Client: The target is a bacterial methionine aminopeptidase: MIIIKSQRELELMRKAGKITALALEEIEKHIKPGITTLELNKIAEEFILSQNATPTFKGYQGFPAAICTSVNEEVVHGIPGLKILKDGDIISVDVGAEFEGYNGDAARTFPVGNVKSDAMHLIEVTKQSFFEGIAYAKPGYRLSDISNAVQRYVESHNFSVVRDYVGHGIGQKMHEDPQIPNFGPPGKGPRLRQGMTLAIEPMVNMGGYEVYTLENNWTVVTKDGSLSAHYENTIAITDGEPEILTMI

The starting nanobody, numbered sequentially along its chain, is: DVQLVESGGGLVQPGGSLRLSCAASGFTSIILEMGWFRQAPGKEREFIGAIDISSGSTFYAVSVKGRFTISRDNSKNTLYLQMNSLRPEDTAVYYCAAQVYDSSTFSLEIYWGQGTLVTVSS

Predicted starting complex, target first:
Amino acid sequence: MIIIKSQRELELMRKAGKITALALEEIEKHIKPGITTLELNKIAEEFILSQNATPTFKGYQGFPAAICTSVNEEVVHGIPGLKILKDGDIISVDVGAEFEGYNGDAARTFPVGNVKSDAMHLIEVTKQSFFEGIAYAKPGYRLSDISNAVQRYVESHNFSVVRDYVGHGIGQKMHEDPQIPNFGPPGKGPRLRQGMTLAIEPMVNMGGYEVYTLENNWTVVTKDGSLSAHYENTIAITDGEPEILTMI
Amino acid sequence: DVQLVESGGGLVQPGGSLRLSCAASGFTSIILEMGWFRQAPGKEREFIGAIDISSGSTFYAVSVKGRFTISRDNSKNTLYLQMNSLRPEDTAVYYCAAQVYDSSTFSLEIYWGQGTLVTVSS
Repeated sequence: MIIIKSQRELELMRKAGKITALALEEIEKHIKPGITTLELNKIAEEFILSQNATPTFKGYQGFPAAICTSVNEEVVHGIPGLKILKDGDIISVDVGAEFEGYNGDAARTFPVGNVKSDAMHLIEVTKQSFFEGIAYAKPGYRLSDISNAVQRYVESHNFSVVRDYVGHGIGQKMHEDPQIPNFGPPGKGPRLRQGMTLAIEPMVNMGGYEVYTLENNWTVVTKDGSLSAHYENTIAITDGEPEILTMI
Repeated sequence: DVQLVESGGGLVQPGGSLRLSCAASGFTSIILEMGWFRQAPGKEREFIGAIDISSGSTFYAVSVKGRFTISRDNSKNTLYLQMNSLRPEDTAVYYCAAQVYDSSTFSLEIYWGQGTLVTVSS
């Protein structure tokens, strides 16, 4: 069952979304060669707590950190650790924040120092695929219209969409109905209705779409070792254009 | 209590080799990663490389890639750093580090050894 949010619930989600967006901005300030992903996690957790929110991912299904940090071939769910960022890396940072019982969820892929042009292109295409998708995030369209638009844009640039991981509904739970694939034919699935709140999250591989989970049971990597990028926002369906809750 | 004790440091000529060991003891929590760092006098601590315990995957700083190899003896809780083709700029105190996950508190902790000195000079 897809939960429709009231105006009061949407106000709480705007606040959670703002905190999530501000956390990503705070993290971005510290992304440079020489910083560990564990240091980024500390910065993020302290910021979220300072805003009277909690980091949703910490302890979520046993996840051990406040944020996910996925470097280069890591797709999603990277565990912050001893790895130091290097010039030329790309890093995807995923943040969840809970404010007064409601969640925001967002991710960005950042270049570390001077990255190669094909890596920057991957980042840019991944970000733009989100905006291509949400052009269909309106009443009168179906869920798979979003999914199809993401897929078409990504594949037109000779990248691939990760298939094993999906966007989702979001609200009082971090993961609510519906599941939102980044691929598929248009015109299928639930009709989009005002008050739906959705995490739209393209995950884009430079090479093939296949992925697998490392033996740590969390970190997902590309099967072929190619770069992967992640871009995500929490949105609300309105009677017109979608509202992006996790952008400033 | 987790303790990390490095050994194997010393004086070596340029082009030589040295193997460092890090003996880990007192584990009651899950080790996620182990790694090596170094610190030359007057400089900040520098990452050398690490091994992901669950996958066995290793990754290295550009400055040492191809010359240094990290391995772990699962049966002895010992991390190794094989250093080949040593250069004077490799002179530093080398530190072992472990990232540990406590599933009861969902917290990450990093433990450091005391360090072992490596001097590369003719």

Consultant: Every structure and binding change discussed here is predicted rather than measured.

Client: Consider Y101F+F106W in the nanobody. Does it raise, lower, or preserve binding?

Consultant: It is predicted to preserve it, so the starting design remains the template, the best design so far. Both positions lie in CDR3. F101 still rests on the target's P64 but, lacking the hydroxyl, loses the hydrogen bond to the G62 backbone. W106 keeps contact with target G59 and G62, reaches K58, and hydrogen-bonds to the F63 backbone. The gains and losses may cancel.

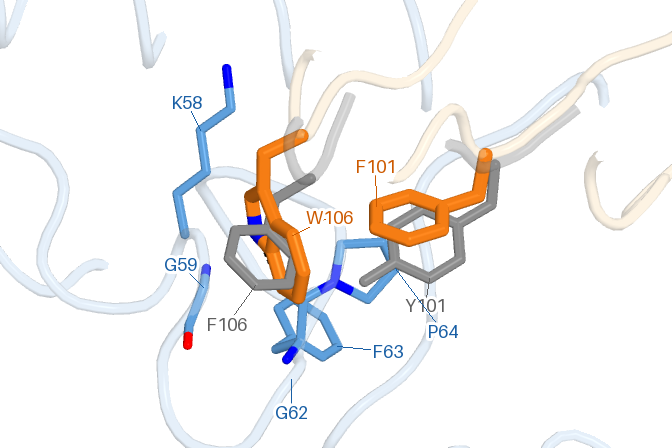
Y101F+F106W beside target K58, G59, G62, F63 and P64, with old side chains gray, new ones orange and target residues blue. Dashes in these pictures mark polar contacts in a single prediction; a bond that most other predictions lack is treated as absent in the text.

Client: Relative to the template, is S54E+F106D a tighter or a looser binder?

Consultant: Looser, by prediction. In the template, S54 in CDR2 lies against target E215 and N216, while F106 covers target G59 and G62. The variant cannot be placed reliably, so its contacts are unknown. Plausibly, a glutamate is repelled by E215, and aspartate is a poor substitute for a ring lying over glycines.

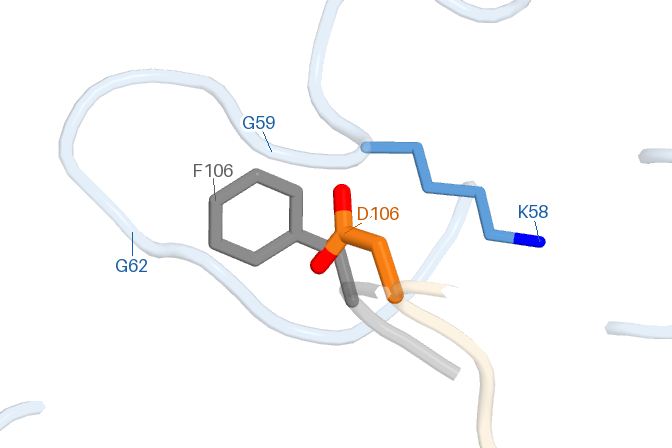
F106D with target K58, G59 and G62.

Client: Suppose D52E+S57R+T58P goes in. What happens to binding?

Consultant: Predicted binding decreases, and the template stays. None of these CDR2 residues touches the target consistently beforehand, and the variant's placement is uncertain, so contacts don't explain the result. Proline could distort the backbone, but its effect isn't separated from the others.

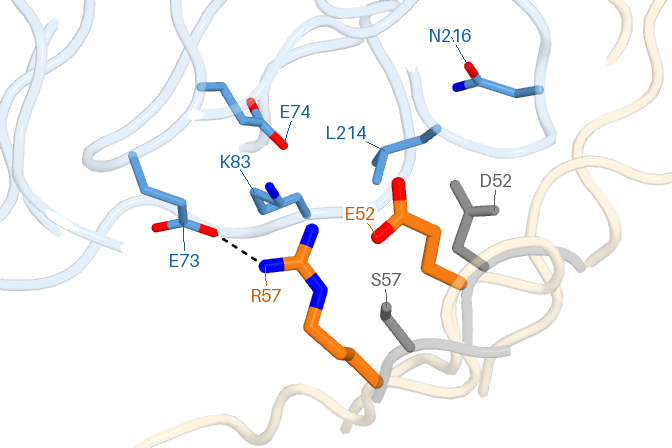
D52E+S57R with target E73, E74, K83, L214 and N216.

Client: How would you classify F59E+I110M: enhancing, neutral, or detrimental?

Consultant: Detrimental to modelled affinity, so it is set aside. The template's F59, in CDR2, leans on target K83, and I110, in CDR3, on target L38. No dependable arrangement emerges for the variant. Glutamate might seem a natural partner for lysine, but a ring against the lysine's hydrocarbon stem may be worth more. Either replacement could be responsible.

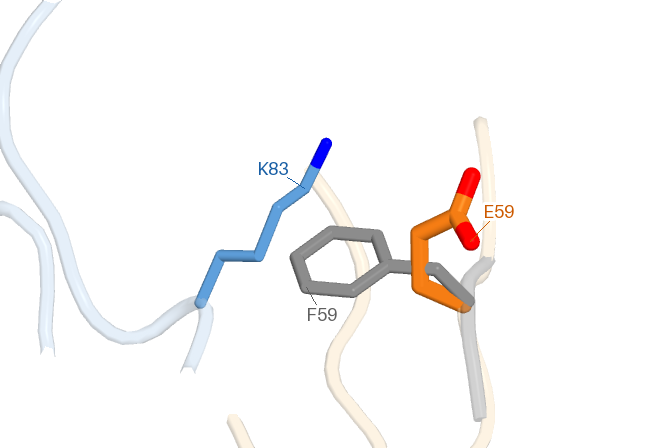
F59E near target K83, with the variant laid onto the template's pose.

Client: Should I worry about what D52E+S57R+Q99N does to binding?

Consultant: No, it is expected to enhance it, and this variant becomes the template. R57 forms salt bridges with target E73 and E74, apparently outweighing its closeness to the target's positive K83 and that of binder E52 to negative E74. In CDR3, the shorter N99 keeps glutamine's hydrogen bond to the target's P80 backbone and adds contact with L82. The earlier losing variant also had D52E+S57R, so the difference lies in omitting T58P, adding Q99N, or both.

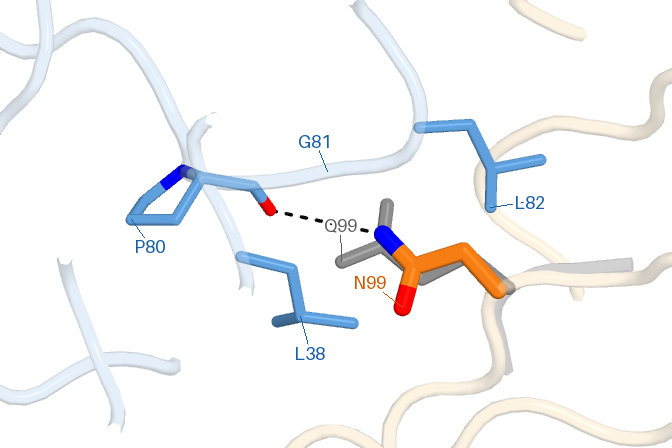
Q99N with target L38, P80, G81 and L82.

Client: Consider E33M. Does binding rise, fall, or hold?

Consultant: It falls sharply in the prediction, so E33 stays. This CDR1 glutamate nestles against target G81 and L82 and hydrogen-bonds to the L82 backbone. Methionine is similar in length but has no carboxylate, and the variant finds no convincing fit. Losing that hydrogen bond is a likely cause.

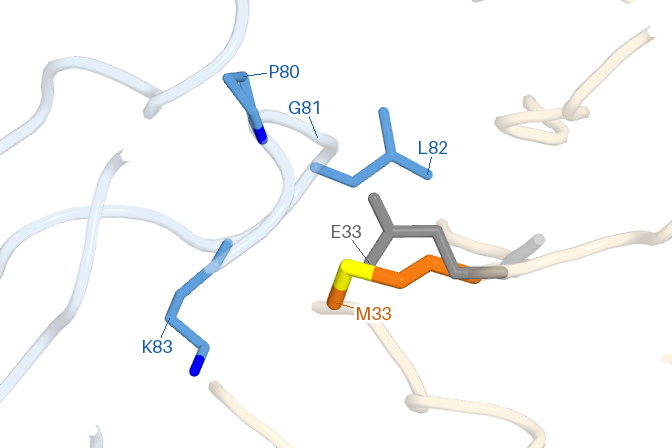
E33M with target P80, G81, L82 and K83.

Client: Is the R57S variant tighter or looser than the template?

Consultant: Looser, as modelled, so R57 is kept. Serine gives up the salt bridges to target E73 and E74 and makes no lasting contact of its own. Binder S54 also loses its contact with target E215 and its hydrogen bond to the N216 backbone. This lone reversal shows that arginine contributes in this template, probably through its charge and reach.

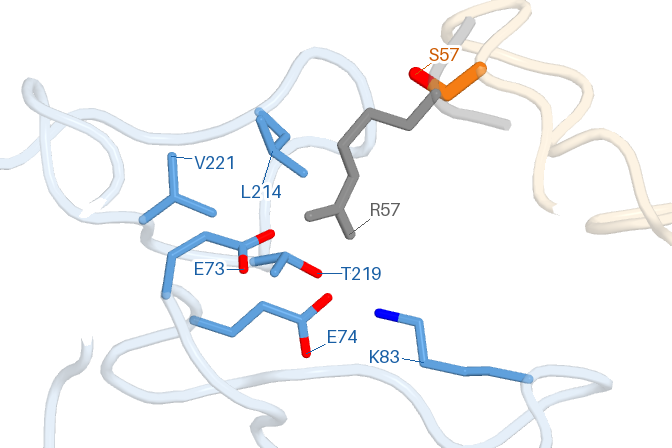
R57S with target E73, E74, K83 and L214.

Client: What happens to binding with F59Y+N99S+Y101L?

Consultant: Computed binding decreases, and nothing carries forward. Y59 meets target K83 just as phenylalanine does. S99 still touches target L82 and L101 target P64, but their predecessors' hydrogen bonds to the P80 and G62 backbones disappear. Binder L108 also loses contact with P80. The missing bonds may matter, though no single replacement can be blamed.

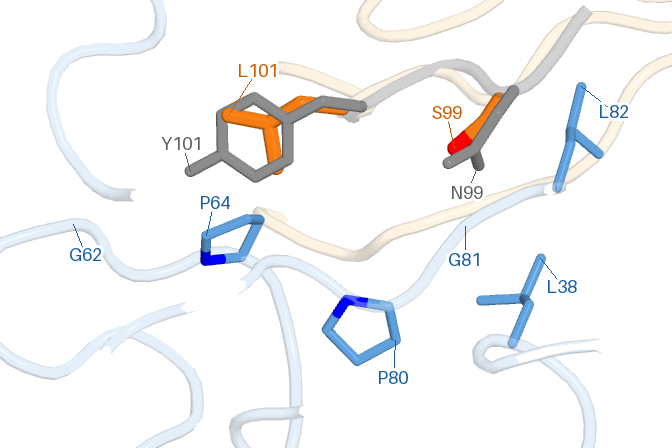
N99S+Y101L with target L38, G62, P64, P80 and L82.

Client: Classify E33Y: enhancing, neutral, or detrimental?

Consultant: Strongly detrimental to predicted affinity, so the template stands. Where glutamate bonds to the target's L82 backbone, tyrosine leaves the complex without a trustworthy arrangement. Its hydroxyl can form hydrogen bonds, but the bulky ring probably cannot position it against this stretch of target loop.

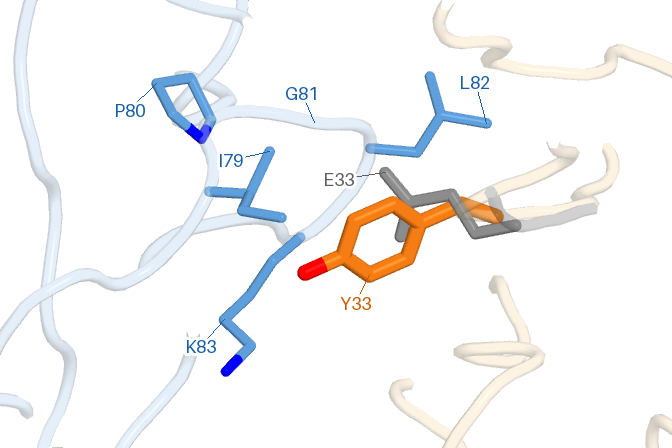
E33Y with the target loop from I79 to K83.

Client: Is there reason to worry about S107R?

Consultant: Yes, binding is predicted to worsen, so serine stays. S107, in CDR3, only grazes target K58 and P64, and the variant's binding geometry is unresolved. A long, positive side chain might crowd this spot or be repelled by K58.

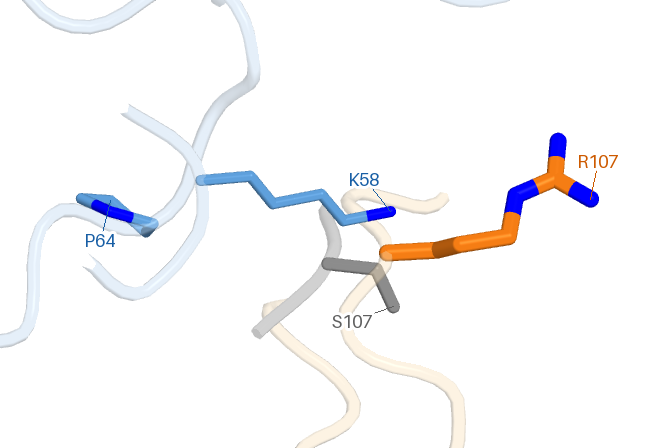
S107R with target K58 and P64.

Client: Take R57Y+Y101F+T105S. Does it raise, lower, or preserve binding?

Consultant: It lowers predicted binding and is not kept. Y57 has no stable target partner, so the salt bridges vanish. F101 stays on target P64 without the bond to G62, while S105 in CDR3 brushes target K58 as lightly as threonine does. New contacts appear, including a hydrogen bond from binder E52 to target N216, but evidently don't compensate. Given R57S, the missing arginine is the leading suspect.

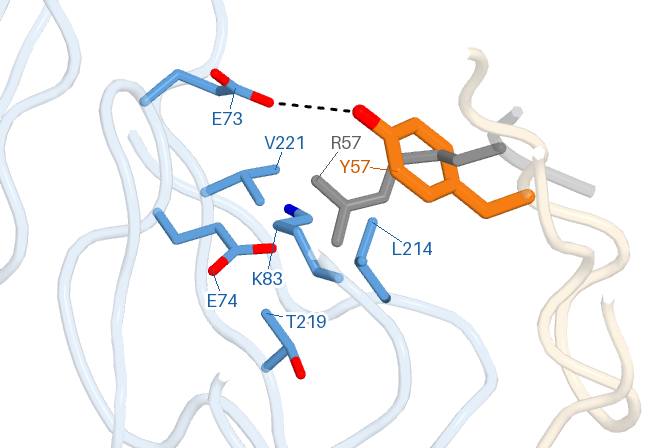
R57Y with target E73, E74, K83 and L214.

Client: Relative to the template, is F106L+I110K tighter or looser?

Consultant: Tighter, by prediction, and it becomes the template. L106 gives up phenylalanine's contact with target G59 and merely skims K58 and P64. K110 lies against target L38 and L82 as isoleucine does, presumably using its hydrocarbon stem. Elsewhere, binder F47 gains contact with target K83, and binder L108 with target A65, while the hydrogen bonds from binder S54 and Y101 to the target backbone are lost. These mixed changes don't clearly explain the gain, and neither replacement can take sole credit.

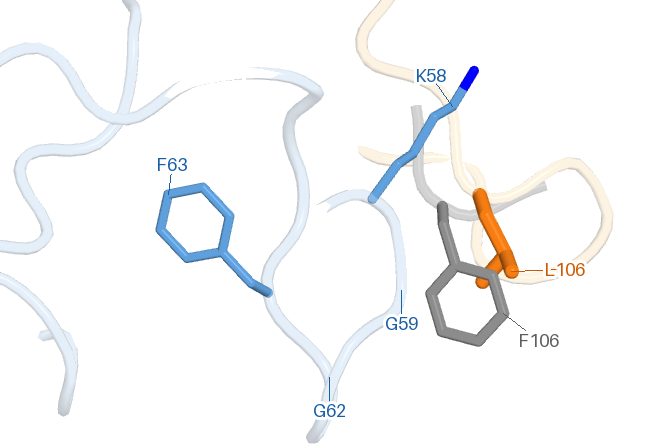
F106L with target K58, G59, G62 and F63.

Client: If E33F+M34V+L108M is introduced, what happens to binding?

Consultant: Modelled binding decreases steeply, leaving the template unchanged. Beforehand, L108 in CDR3 sits among target L38, P64, A65 and P80, while M34 in CDR1 hardly reaches target L82. The variant has no reliable placement. Phenylalanine cannot make E33's hydrogen bond, which fits the earlier losses at that position, but the other replacements may contribute.

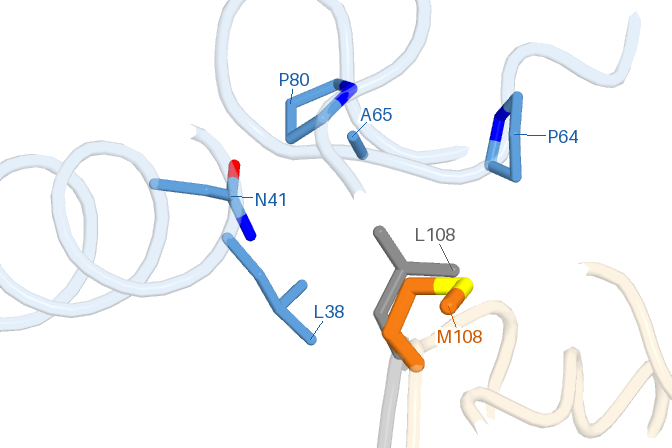
L108M with target L38, N41, P64, A65 and P80, the variant laid onto the template's pose.

Client: Classify E33D: enhancing, neutral, or detrimental?

Consultant: Strongly enhancing in the prediction, so it becomes the template. Aspartate keeps the same contacts with target G81 and L82, including the backbone hydrogen bond, so contacts alone don't explain the gain. A shorter, less flexible side chain may deliver the carboxylate with less strain or let the surfaces sit closer.

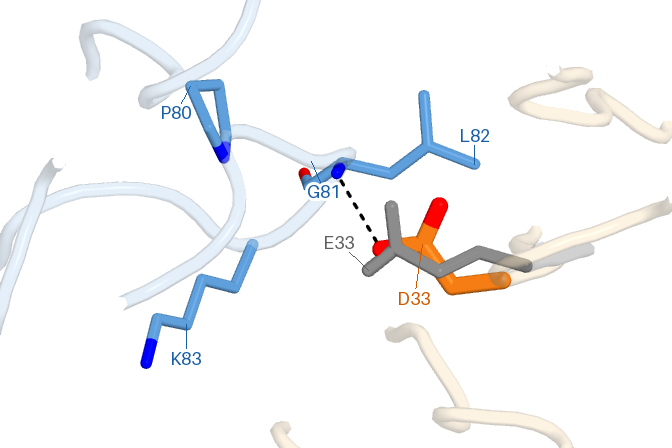
E33D with target P80, G81, L82 and K83.

Client: Which design is best overall?

Consultant: The one carrying E33D+D52E+S57R+Q99N+F106L+I110K. It is predicted to bind far better than the start, with a confidently modelled interface: DVQLVESGGGLVQPGGSLRLSCAASGFTSIILDMGWFRQAPGKEREFIGAIEISSGRTFYAVSVKGRFTISRDNSKNTLYLQMNSLRPEDTAVYYCAANVYDSSTLSLEKYWGQGTLVTVSS

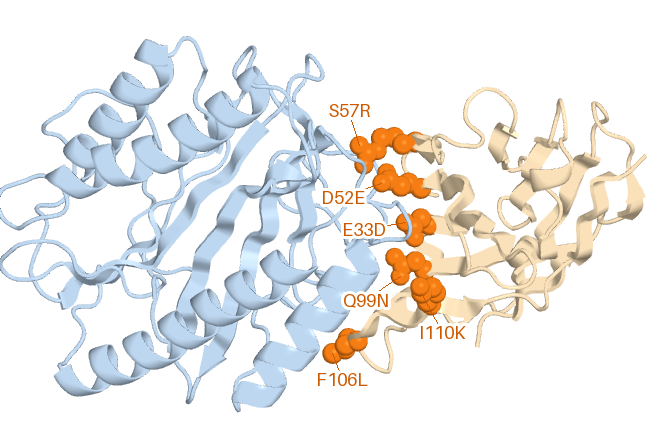
The final complex, with the target pale blue, the binder pale orange and side chains that differ from the start as orange spheres.

Client: So what does this target want from a binder?

Consultant: The predictions favor a grip on the backbone of the target's P80 to L82 loop. That means a short carboxylate at binder position 33 and, less certainly, an amide at 99. They also favor arginine at 57, facing target E73 and E74. Positions 33 and 57 have the clearest support, because single replacements isolate them.

Around these, the favored design uses rings at 47 and 59 against target K83 and at 101 against P64. Its L108 covers target L38, P64 and A65, and its K110 lies along L38 and L82. Lysine there and leucine at 106 are supported only as a pair.

The predictions disfavor methionine or aromatic residues at 33, giving up arginine at 57, and arginine at 107 near target K58. Acidic residues at 54, 59 or 106 and proline at 58 also merit caution, though each appears only alongside other replacements.